This walk-through uses two sequences, each numbered sequentially along the chain shown, not by an antibody scheme.

Target, D-dopachrome decarboxylase from Branchiostoma (possibly one domain of it): MPLAHIKTNLSPDQFSDDFMKETSQMIAELLEKEEWRVTVHVDAGQRMLRAGSFEPYIQFEIAAIKSFDDEADKEKYSKAFFDYLSEKLPVKYDRIVVIFHRLASEDVGIKGTLNSILVKK

Starting binder, a nanobody of 120 residues: QVQLQESGGGLVQAGGSLRLSCAASGSVSSIGIYGWYRQAPGKQRELVAHSFKYAPPEYADSVKGRFTISRDNAKNTVYLQMNSLKPEDTAVYYCNAKDFLSRDGRQEYWGQGTQVTVSS

Predicted starting complex, target first:
């Protein structure tokens, strides 16, 4: 269950429905997860200071179960996200931060129960 | 809903080259990952190469620098260019396609395979 959260001082106008849909598909394909499991959340127009500067900045946080256990995989994903975000949005490569959050299956509630309980059945 | 047809296999001498093709038909617009796999007699099927939409291709260590995966979107065809072939590359080569966008969940498709034989 990939949960993506874009936090940025970029204007909300930079985040069209097409961007939202493409980002969902990109995450699904990159992480090899079904798209219906993907959430994309954008907090745009935020007051953010990065490295002493108010220039455009993106903090891309992504949480998932079992996708982030291997450092080599995360290096691949980090490069893909940096390339994607800098290509699609008016933000410089050195003003992007990607944060990976490893979720335990027992810490994810879904369908009124825990993901760890569902996968055991 | 997606059919894959491999072609281009055959007999080739060591050091030679072959180009495999995989023609995809059906609901191909949602395919995100194409791959080539191979299986030698008595061995498990192994990954050869993956083509990703949002990342560079990945290759098995045994073929890096010799094999190149590519795609022609106009023809819905995926290629495997195999150079500097070795007897160890002898196997049935299978095309694979993965669709992560389907409403019915993850879909995975396989071709029937094409034989590659590399003589010493």

The site lay on the target's helices, around Gln25, Met26, Ala28, Glu35, Lys76 and Tyr84, and on the loop Glu32-Lys33-Glu34. It was rich in glutamate, with a few greasy or aromatic patches between the charges. The structures and the effects on binding were all computed by a predictive model; nothing was measured.

In the starting pose, three binder loops shared the work. In CDR1, Ile33 rested against Glu32. In CDR2, Tyr54 covered Met26 and Tyr84, while Glu58 formed a salt bridge with Lys76. In CDR3, Phe100 lay against Ala28, Glu32 and Lys33 and paired backbone to backbone with Glu35; Leu101 sat against Gln25 and Glu35, and Arg106 against Glu34. Each candidate below altered the parent sequence, meaning the best design so far.

The first candidate carried p.Gly32Trp + p.Phe100Met, and was predicted to weaken binding greatly. Gly32, in CDR1, had only brushed the target's Glu29, whereas Phe100 was a central CDR3 contact. The model could not place the variant with confidence, so its new contacts cannot be read. One plausible reason is that methionine lacks the aromatic ring that phenylalanine had offered. The swaps were not tested apart, and the parent sequence stayed as it was.

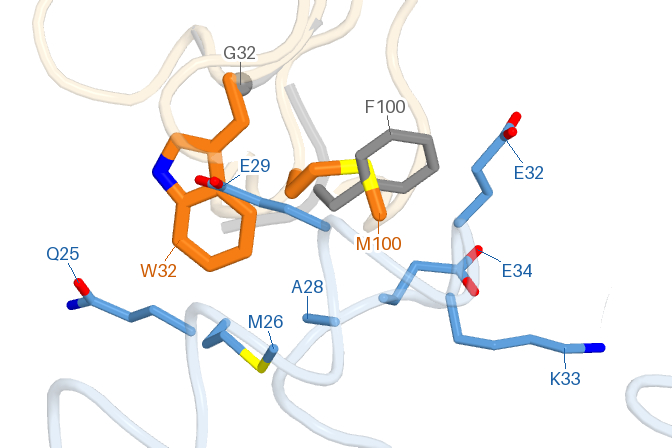
Close-up of p.Gly32Trp + p.Phe100Met laid onto the earlier design's pose, with old side chains gray, new ones orange and target residues, including Glu29, Glu32 and Lys33, blue. These views use one predicted model apiece and draw its polar contacts as dashes; the text goes by what most predictions agree on, which may be fewer bonds.

Next came p.Phe100Tyr alone, which was expected to be a stronger binder. Tyr100 still packed against the target's Glu32 and Lys33 and kept its backbone pairing with Glu35. It gave up the contact with Ala28 but gained a hydrogen bond to Glu32. The likely benefit was the added hydroxyl, a polar group suited to a charged glutamate. Tyr100 joined the parent sequence.

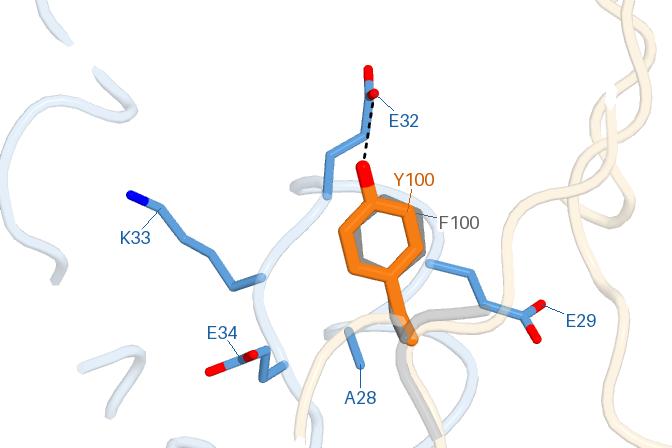
Close-up of p.Phe100Tyr near target residues Ala28, Glu32 and Lys33.

The candidate with p.Gly32His + p.Arg103Gln was expected to hurt binding badly. Both positions were peripheral: Gly32 grazed Glu29 of the target, and Arg103, in CDR3, grazed Trp36. No trustworthy pose emerged. Histidine is much larger than glycine, so crowding in CDR1 is one possible cause, but the pair leaves the blame unassigned. Neither swap was kept.

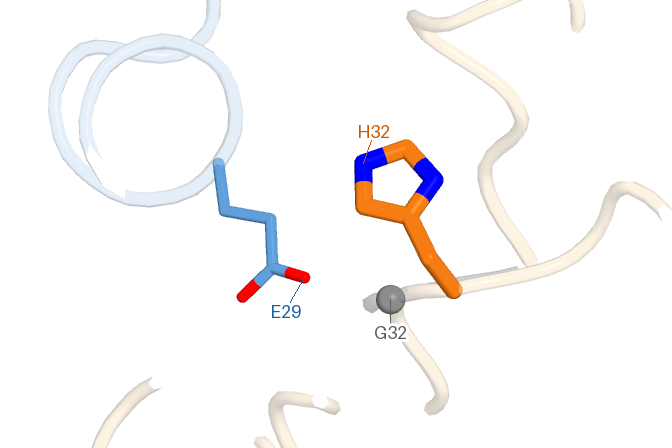
Close-up of p.Gly32His near target residue Glu29.

With p.Phe52Pro + p.Tyr100Phe, the candidate was predicted to weaken binding, by a clear but not drastic margin. Here the pose could be read. Phe100 retained the packing on Glu32 and Lys33 and the backbone pairing with Glu35, but lost the hydrogen bond to Glu32. In CDR2, Pro52 no longer touched the target steadily, and Tyr54 lost its contact with Tyr84, although the binder's Lys53 gained a salt bridge with Glu29. The missing hydroxyl at position 100 probably contributed, in line with the earlier single swap there; the share due to Pro52 is unknown. The parent sequence kept Phe52 and Tyr100.

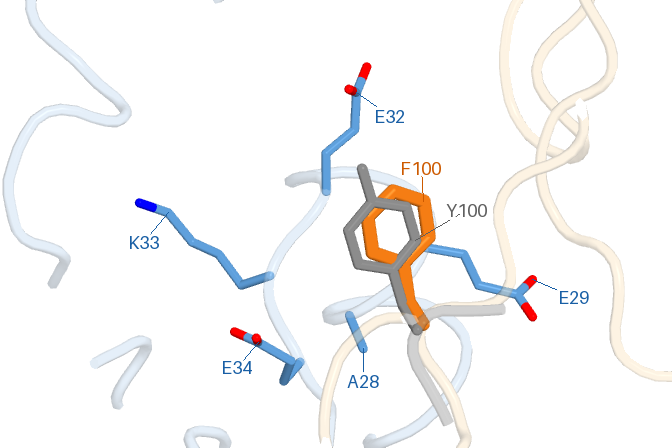
Close-up of p.Tyr100Phe near target residues Glu32 and Lys33.

Then p.Leu101Lys + p.Arg106Asn was tried in CDR3, and was expected to be a much weaker binder. In the parent sequence, Leu101 packed against Gln25, Glu29 and Glu35, while Arg106 lay against Glu34 and hydrogen-bonded to it through its own backbone. The variant gave no dependable pose. A lysine among glutamates might look attractive on charge alone, so the old contacts do not explain the loss. Both original residues remained.

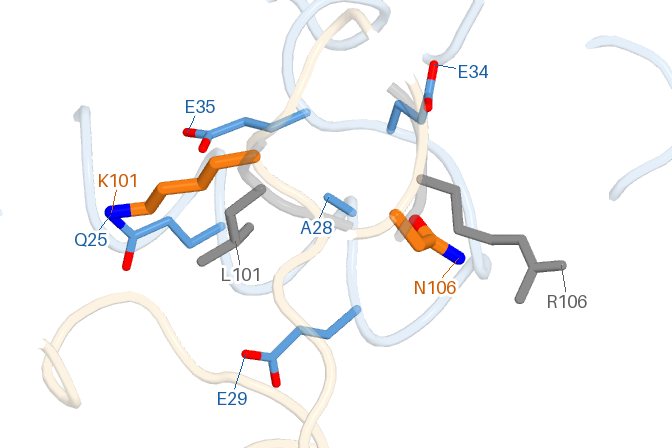
Close-up of p.Leu101Lys + p.Arg106Asn near target residues Gln25, Glu29, Glu34 and Glu35.

The p.Ser30Asp + p.Ser102Trp candidate was predicted to weaken binding severely. Ser30, in CDR1, had lightly touched Glu29, and Ser102, in CDR3, had lightly touched Trp36. The model settled on no firm placement. Aspartate carries the same negative charge as the neighboring Glu29, which may have worked against it, though the tryptophan could equally be at fault. The serines stayed.

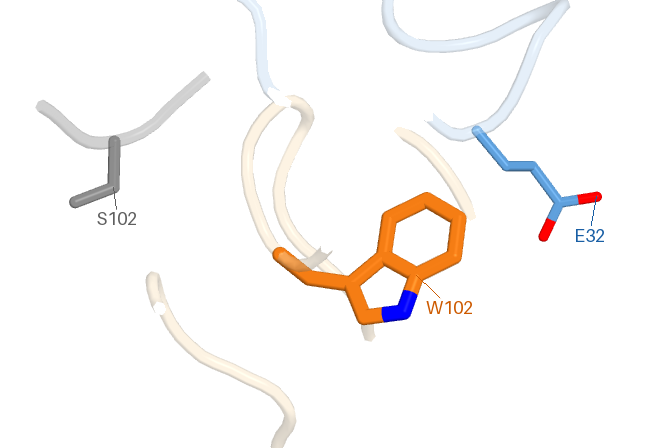
Close-up of p.Ser102Trp laid onto the earlier design's pose, near target residue Glu32.

In CDR2, p.Phe52Tyr + p.Tyr54Asp was expected to hurt binding strongly. Phe52 made only slight contact with Glu32, but Tyr54 covered Met26 and Tyr84. No confident arrangement was found for the variant. Aspartate is small and charged, a poor stand-in for an aromatic ring beside methionine and tyrosine, which may account for much of the drop. The parent sequence did not change.

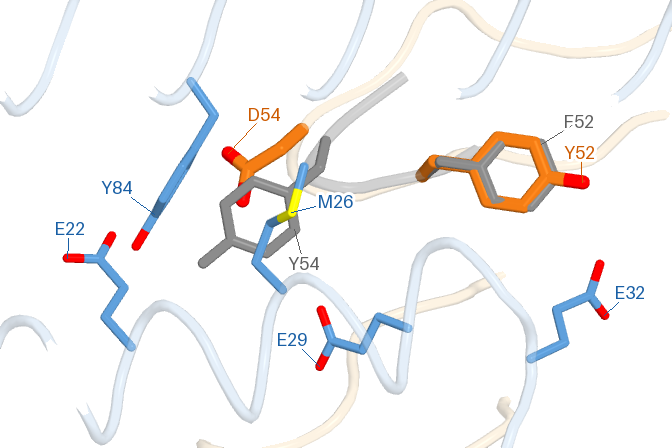
Close-up of p.Phe52Tyr + p.Tyr54Asp laid onto the earlier design's pose, near target residues Met26, Glu32 and Tyr84.

The next candidate combined p.Tyr54Phe + p.Arg103Phe, and was predicted to be a far weaker binder. Phenylalanine at 54 kept the ring that had covered Met26 and Tyr84 and lost only the hydroxyl, while position 103 gave up a positive charge near Trp36. With no reliable pose and two swaps together, the contacts do not show which mattered. Tyr54 and Arg103 were retained.

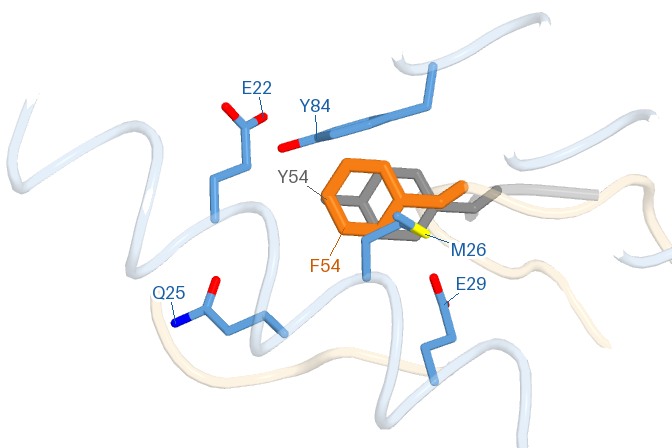
Close-up of p.Tyr54Phe near target residues Met26 and Tyr84.

For p.Gly32Tyr + p.Phe52Leu, binding was again expected to suffer heavily. Gly32 and Phe52 had made only faint contact, with Glu29 and Glu32 respectively, so little was at stake in direct contacts. The variant's pose was too uncertain to interpret. As with the other large residues tried at 32, crowding is a possible reason, but Leu52 came along too. The parent sequence kept both residues.

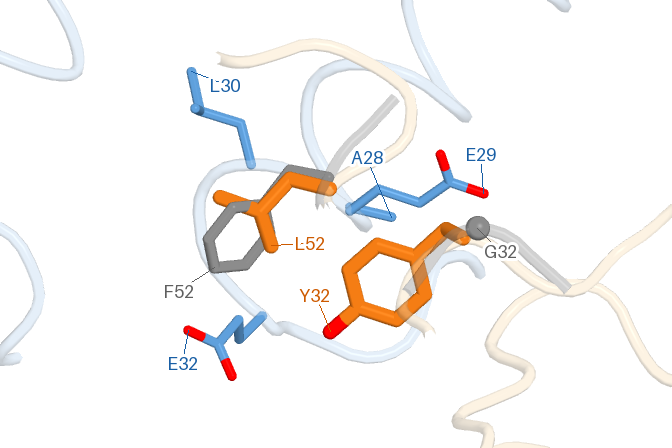
Close-up of p.Gly32Tyr + p.Phe52Leu laid onto the earlier design's pose, near target residues Glu29 and Glu32.

A single swap, p.Tyr54Lys, was expected to weaken binding by a large margin. This time the effect belonged to position 54 alone. Tyr54 had packed on Met26 and Tyr84; with lysine, the model lost confidence in the pose. A charged, flexible chain probably replaces an aromatic ring poorly there. Tyr54 stayed.

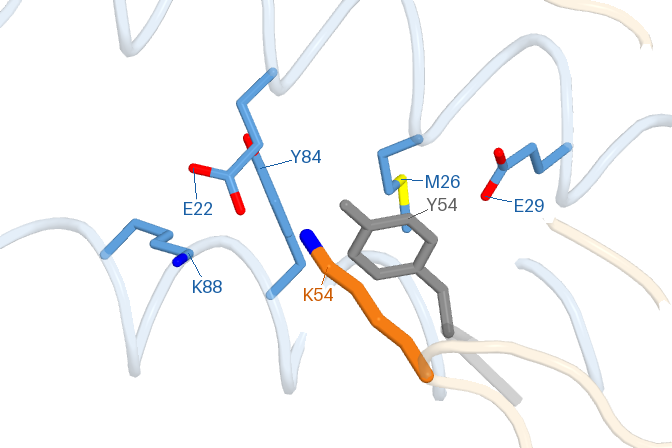
Close-up of p.Tyr54Lys laid onto the earlier design's pose, near target residues Met26 and Tyr84.

The candidate bearing p.Ile33His + p.Tyr100Asn was predicted to bind much more weakly. Ile33 had packed on Glu32 from CDR1, and Tyr100 had both packed on and hydrogen-bonded to that same glutamate from CDR3. The replacement contacts could not be resolved. Asparagine is polar but has no ring, so lost packing at 100 is a reasonable suspect, with the part played by His33 unknown. Neither swap was adopted.

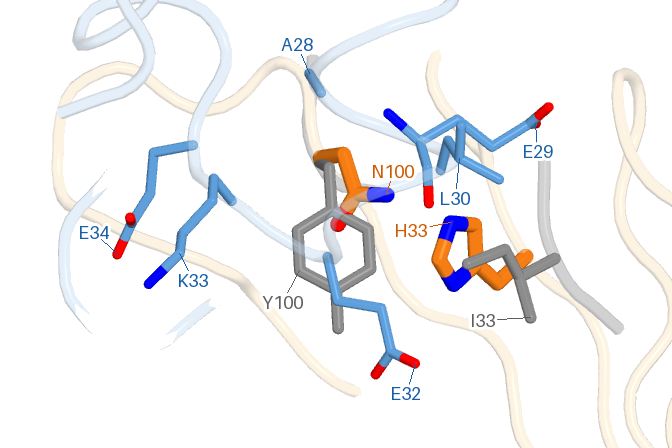
Close-up of p.Ile33His + p.Tyr100Asn near target residues Glu32 and Lys33.

Another pair, p.Ser30His + p.Gly105Ile, was expected to reduce binding sharply. Ser30 merely skimmed Glu29, and Gly105, in CDR3, skimmed Glu34 and Trp36. The variant had no credible pose, and such faint contacts do not explain so large a loss. Ser30 and Gly105 remained.

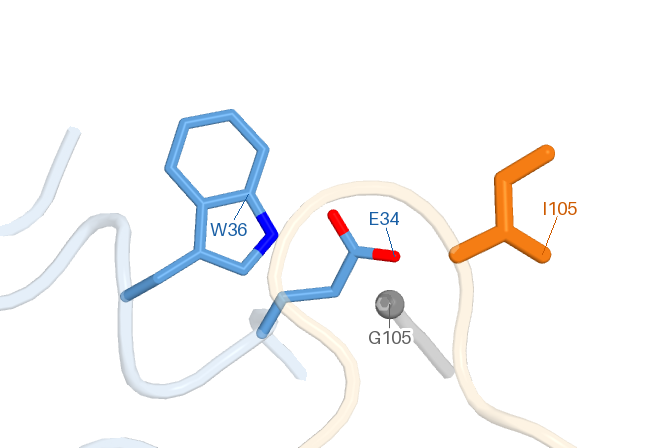
Close-up of p.Gly105Ile laid onto the earlier design's pose, near target residues Glu34 and Trp36.

On its own, p.Glu58Gln was predicted to weaken binding dramatically. Glu58, in CDR2, had formed a salt bridge with the target's Lys76. Glutamine is similar in size but uncharged, so it cannot make that ionic pair, and this is the likeliest reason the predicted pose fell apart. Glu58 was kept.

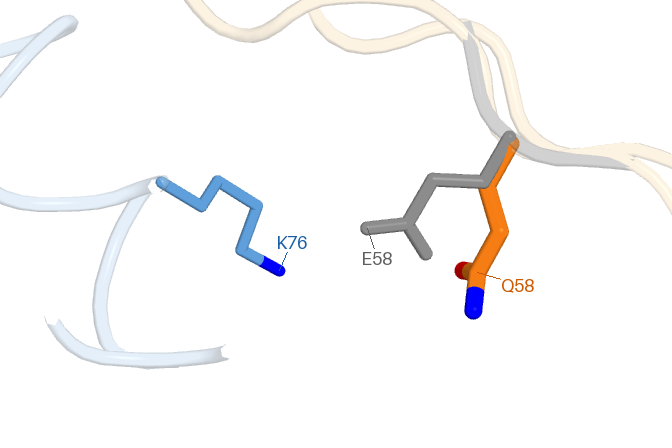
Close-up of p.Glu58Gln laid onto the earlier design's pose, near target residue Lys76.

Phenylalanine returned at 54 in p.Tyr54Phe + p.Arg106Trp, and the candidate was expected to be a much weaker binder. Tyr54 had covered Met26 and Tyr84, and Arg106 had met Glu34 through packing and a backbone hydrogen bond. The pose was once more unreliable. Phe54 had now fared badly with two different partners, but never alone, so its own effect stayed open. The parent sequence was unchanged.

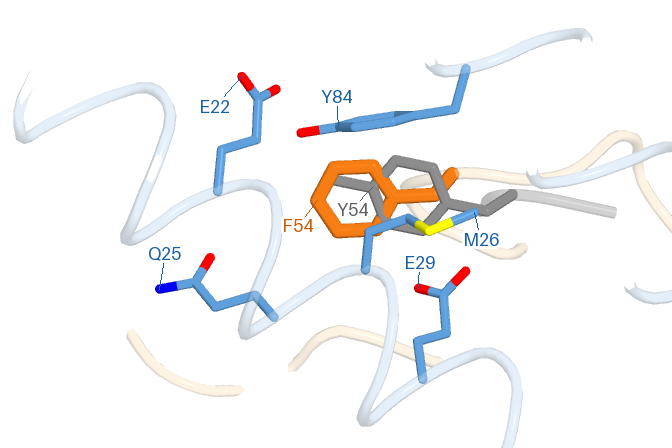
Close-up of p.Tyr54Phe near target residues Met26 and Tyr84.

With p.Tyr100Met + p.Gly105Ser, binding was predicted to weaken greatly. Tyr100 supplied the hydrogen bond to Glu32 and the packing on Glu32 and Lys33; Gly105 barely met Glu34 and Trp36. No pose could be trusted. Methionine offers neither a ring nor a hydroxyl, a likely handicap at 100, although Ser105 may have contributed. Both swaps were dropped.

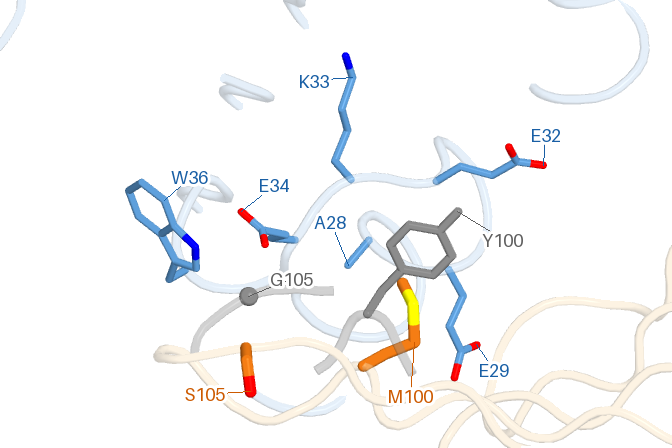
Close-up of p.Tyr100Met + p.Gly105Ser near target residues Glu32, Lys33 and Glu34.

The candidate p.Tyr54Trp + p.Arg106Tyr was expected to help binding. Trp54 kept the contacts with Met26 and Tyr84, reached Glu22 as well, and gained a hydrogen bond to Glu29. Tyr106 preserved the old pattern at Glu34, both packing and the backbone hydrogen bond. The visible gains were therefore all at 54, where a larger aromatic side chain can cover more surface, but the pair was not separated. Both swaps entered the parent sequence.

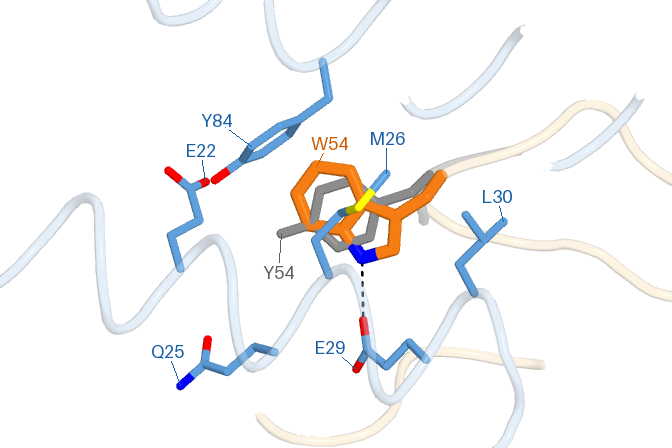
Close-up of p.Tyr54Trp near target residues Glu22, Met26, Glu29 and Tyr84.

Then p.Phe52Val + p.Tyr106Ala was predicted to strengthen binding further. Phe52 had only grazed Glu32 and Lys76, while Val52 packed on Glu29. Ala106 still lay against Glu34 and kept the hydrogen bond, which is understandable because the backbone makes it. Elsewhere in CDR2, the binder's His50 gained a hydrogen bond to Glu32. The credit cannot be divided between the two swaps. Both were carried forward.

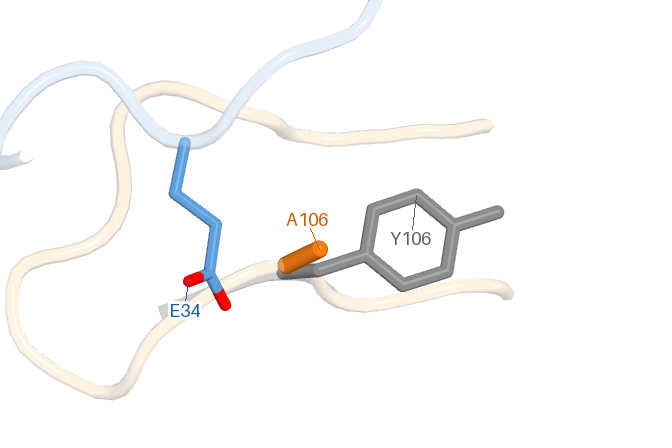
Close-up of p.Tyr106Ala near target residue Glu34.

Tested alone, p.Trp54Val was expected to hurt binding severely. Trp54 had packed on Glu22, Met26 and Tyr84 and hydrogen-bonded to Glu29. Valine is far smaller and has no polar group in its side chain, so it probably could not replace either role, and the model found no firm pose. Trp54 stayed.

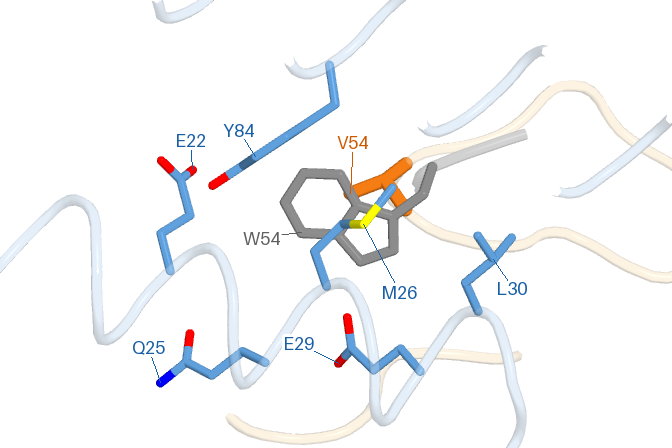
Close-up of p.Trp54Val laid onto the earlier design's pose, near target residues Glu22, Met26, Glu29 and Tyr84.

The best design overall was thus the parent sequence with Val52, Trp54, Tyr100 and Ala106, predicted to bind far more strongly than the start: QVQLQESGGGLVQAGGSLRLSCAASGSVSSIGIYGWYRQAPGKQRELVAHSVKWAPPEYADSVKGRFTISRDNAKNTVYLQMNSLKPEDTAVYYCNAKDYLSRDGAQEYWGQGTQVTVSS

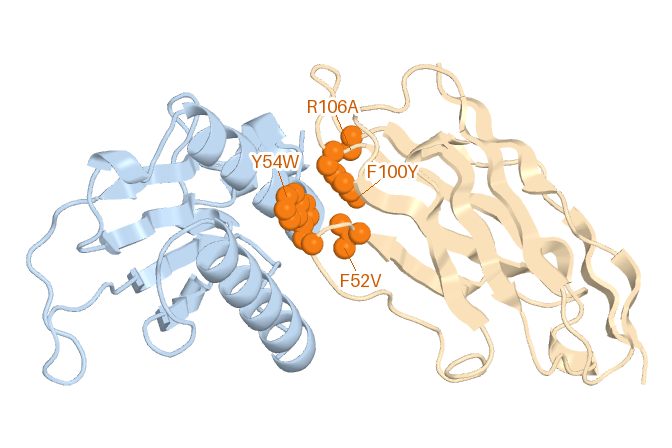
The whole final complex, with the target pale blue, the binder pale orange and the side chains that differ from the start shown as orange spheres.

What, then, does this target want from a binder? The predictions favor a large aromatic residue at 54, over Met26 and Tyr84. Tryptophan was the best seen, lysine and valine each failed alone, and aspartate and phenylalanine failed only in pairs. At 100 they favor tyrosine, whose ring packs on Glu32 and Lys33 while the side chain hydrogen-bonds to Glu32. Phenylalanine was weaker, and methionine and asparagine did poorly in combinations. At 58 they favor a negative charge to pair with Lys76; neutral glutamine was not enough.

Other lessons are less certain. Leu101 packs on Gln25, Glu29 and Glu35, and Ile33 on Glu29 and Glu32, so keeping both greasy residues looks prudent, though each was challenged only alongside another swap. Position 106 meets Glu34 partly through its backbone and accepted alanine, while valine at 52 accompanied a gain whose source is unresolved. Among so many glutamates, the binder's Lys98, in a salt bridge with Glu32, and His50, hydrogen-bonded to the same residue, also look worth preserving.

As for what to avoid, the predictions disfavor removing the charge at 58 or the aromatic ring at 54. They also urge caution with bulk at Gly32, where tryptophan, histidine and tyrosine all appeared in failed pairs, and with changes at Ser30 and Gly105, even though these residues scarcely touch the target.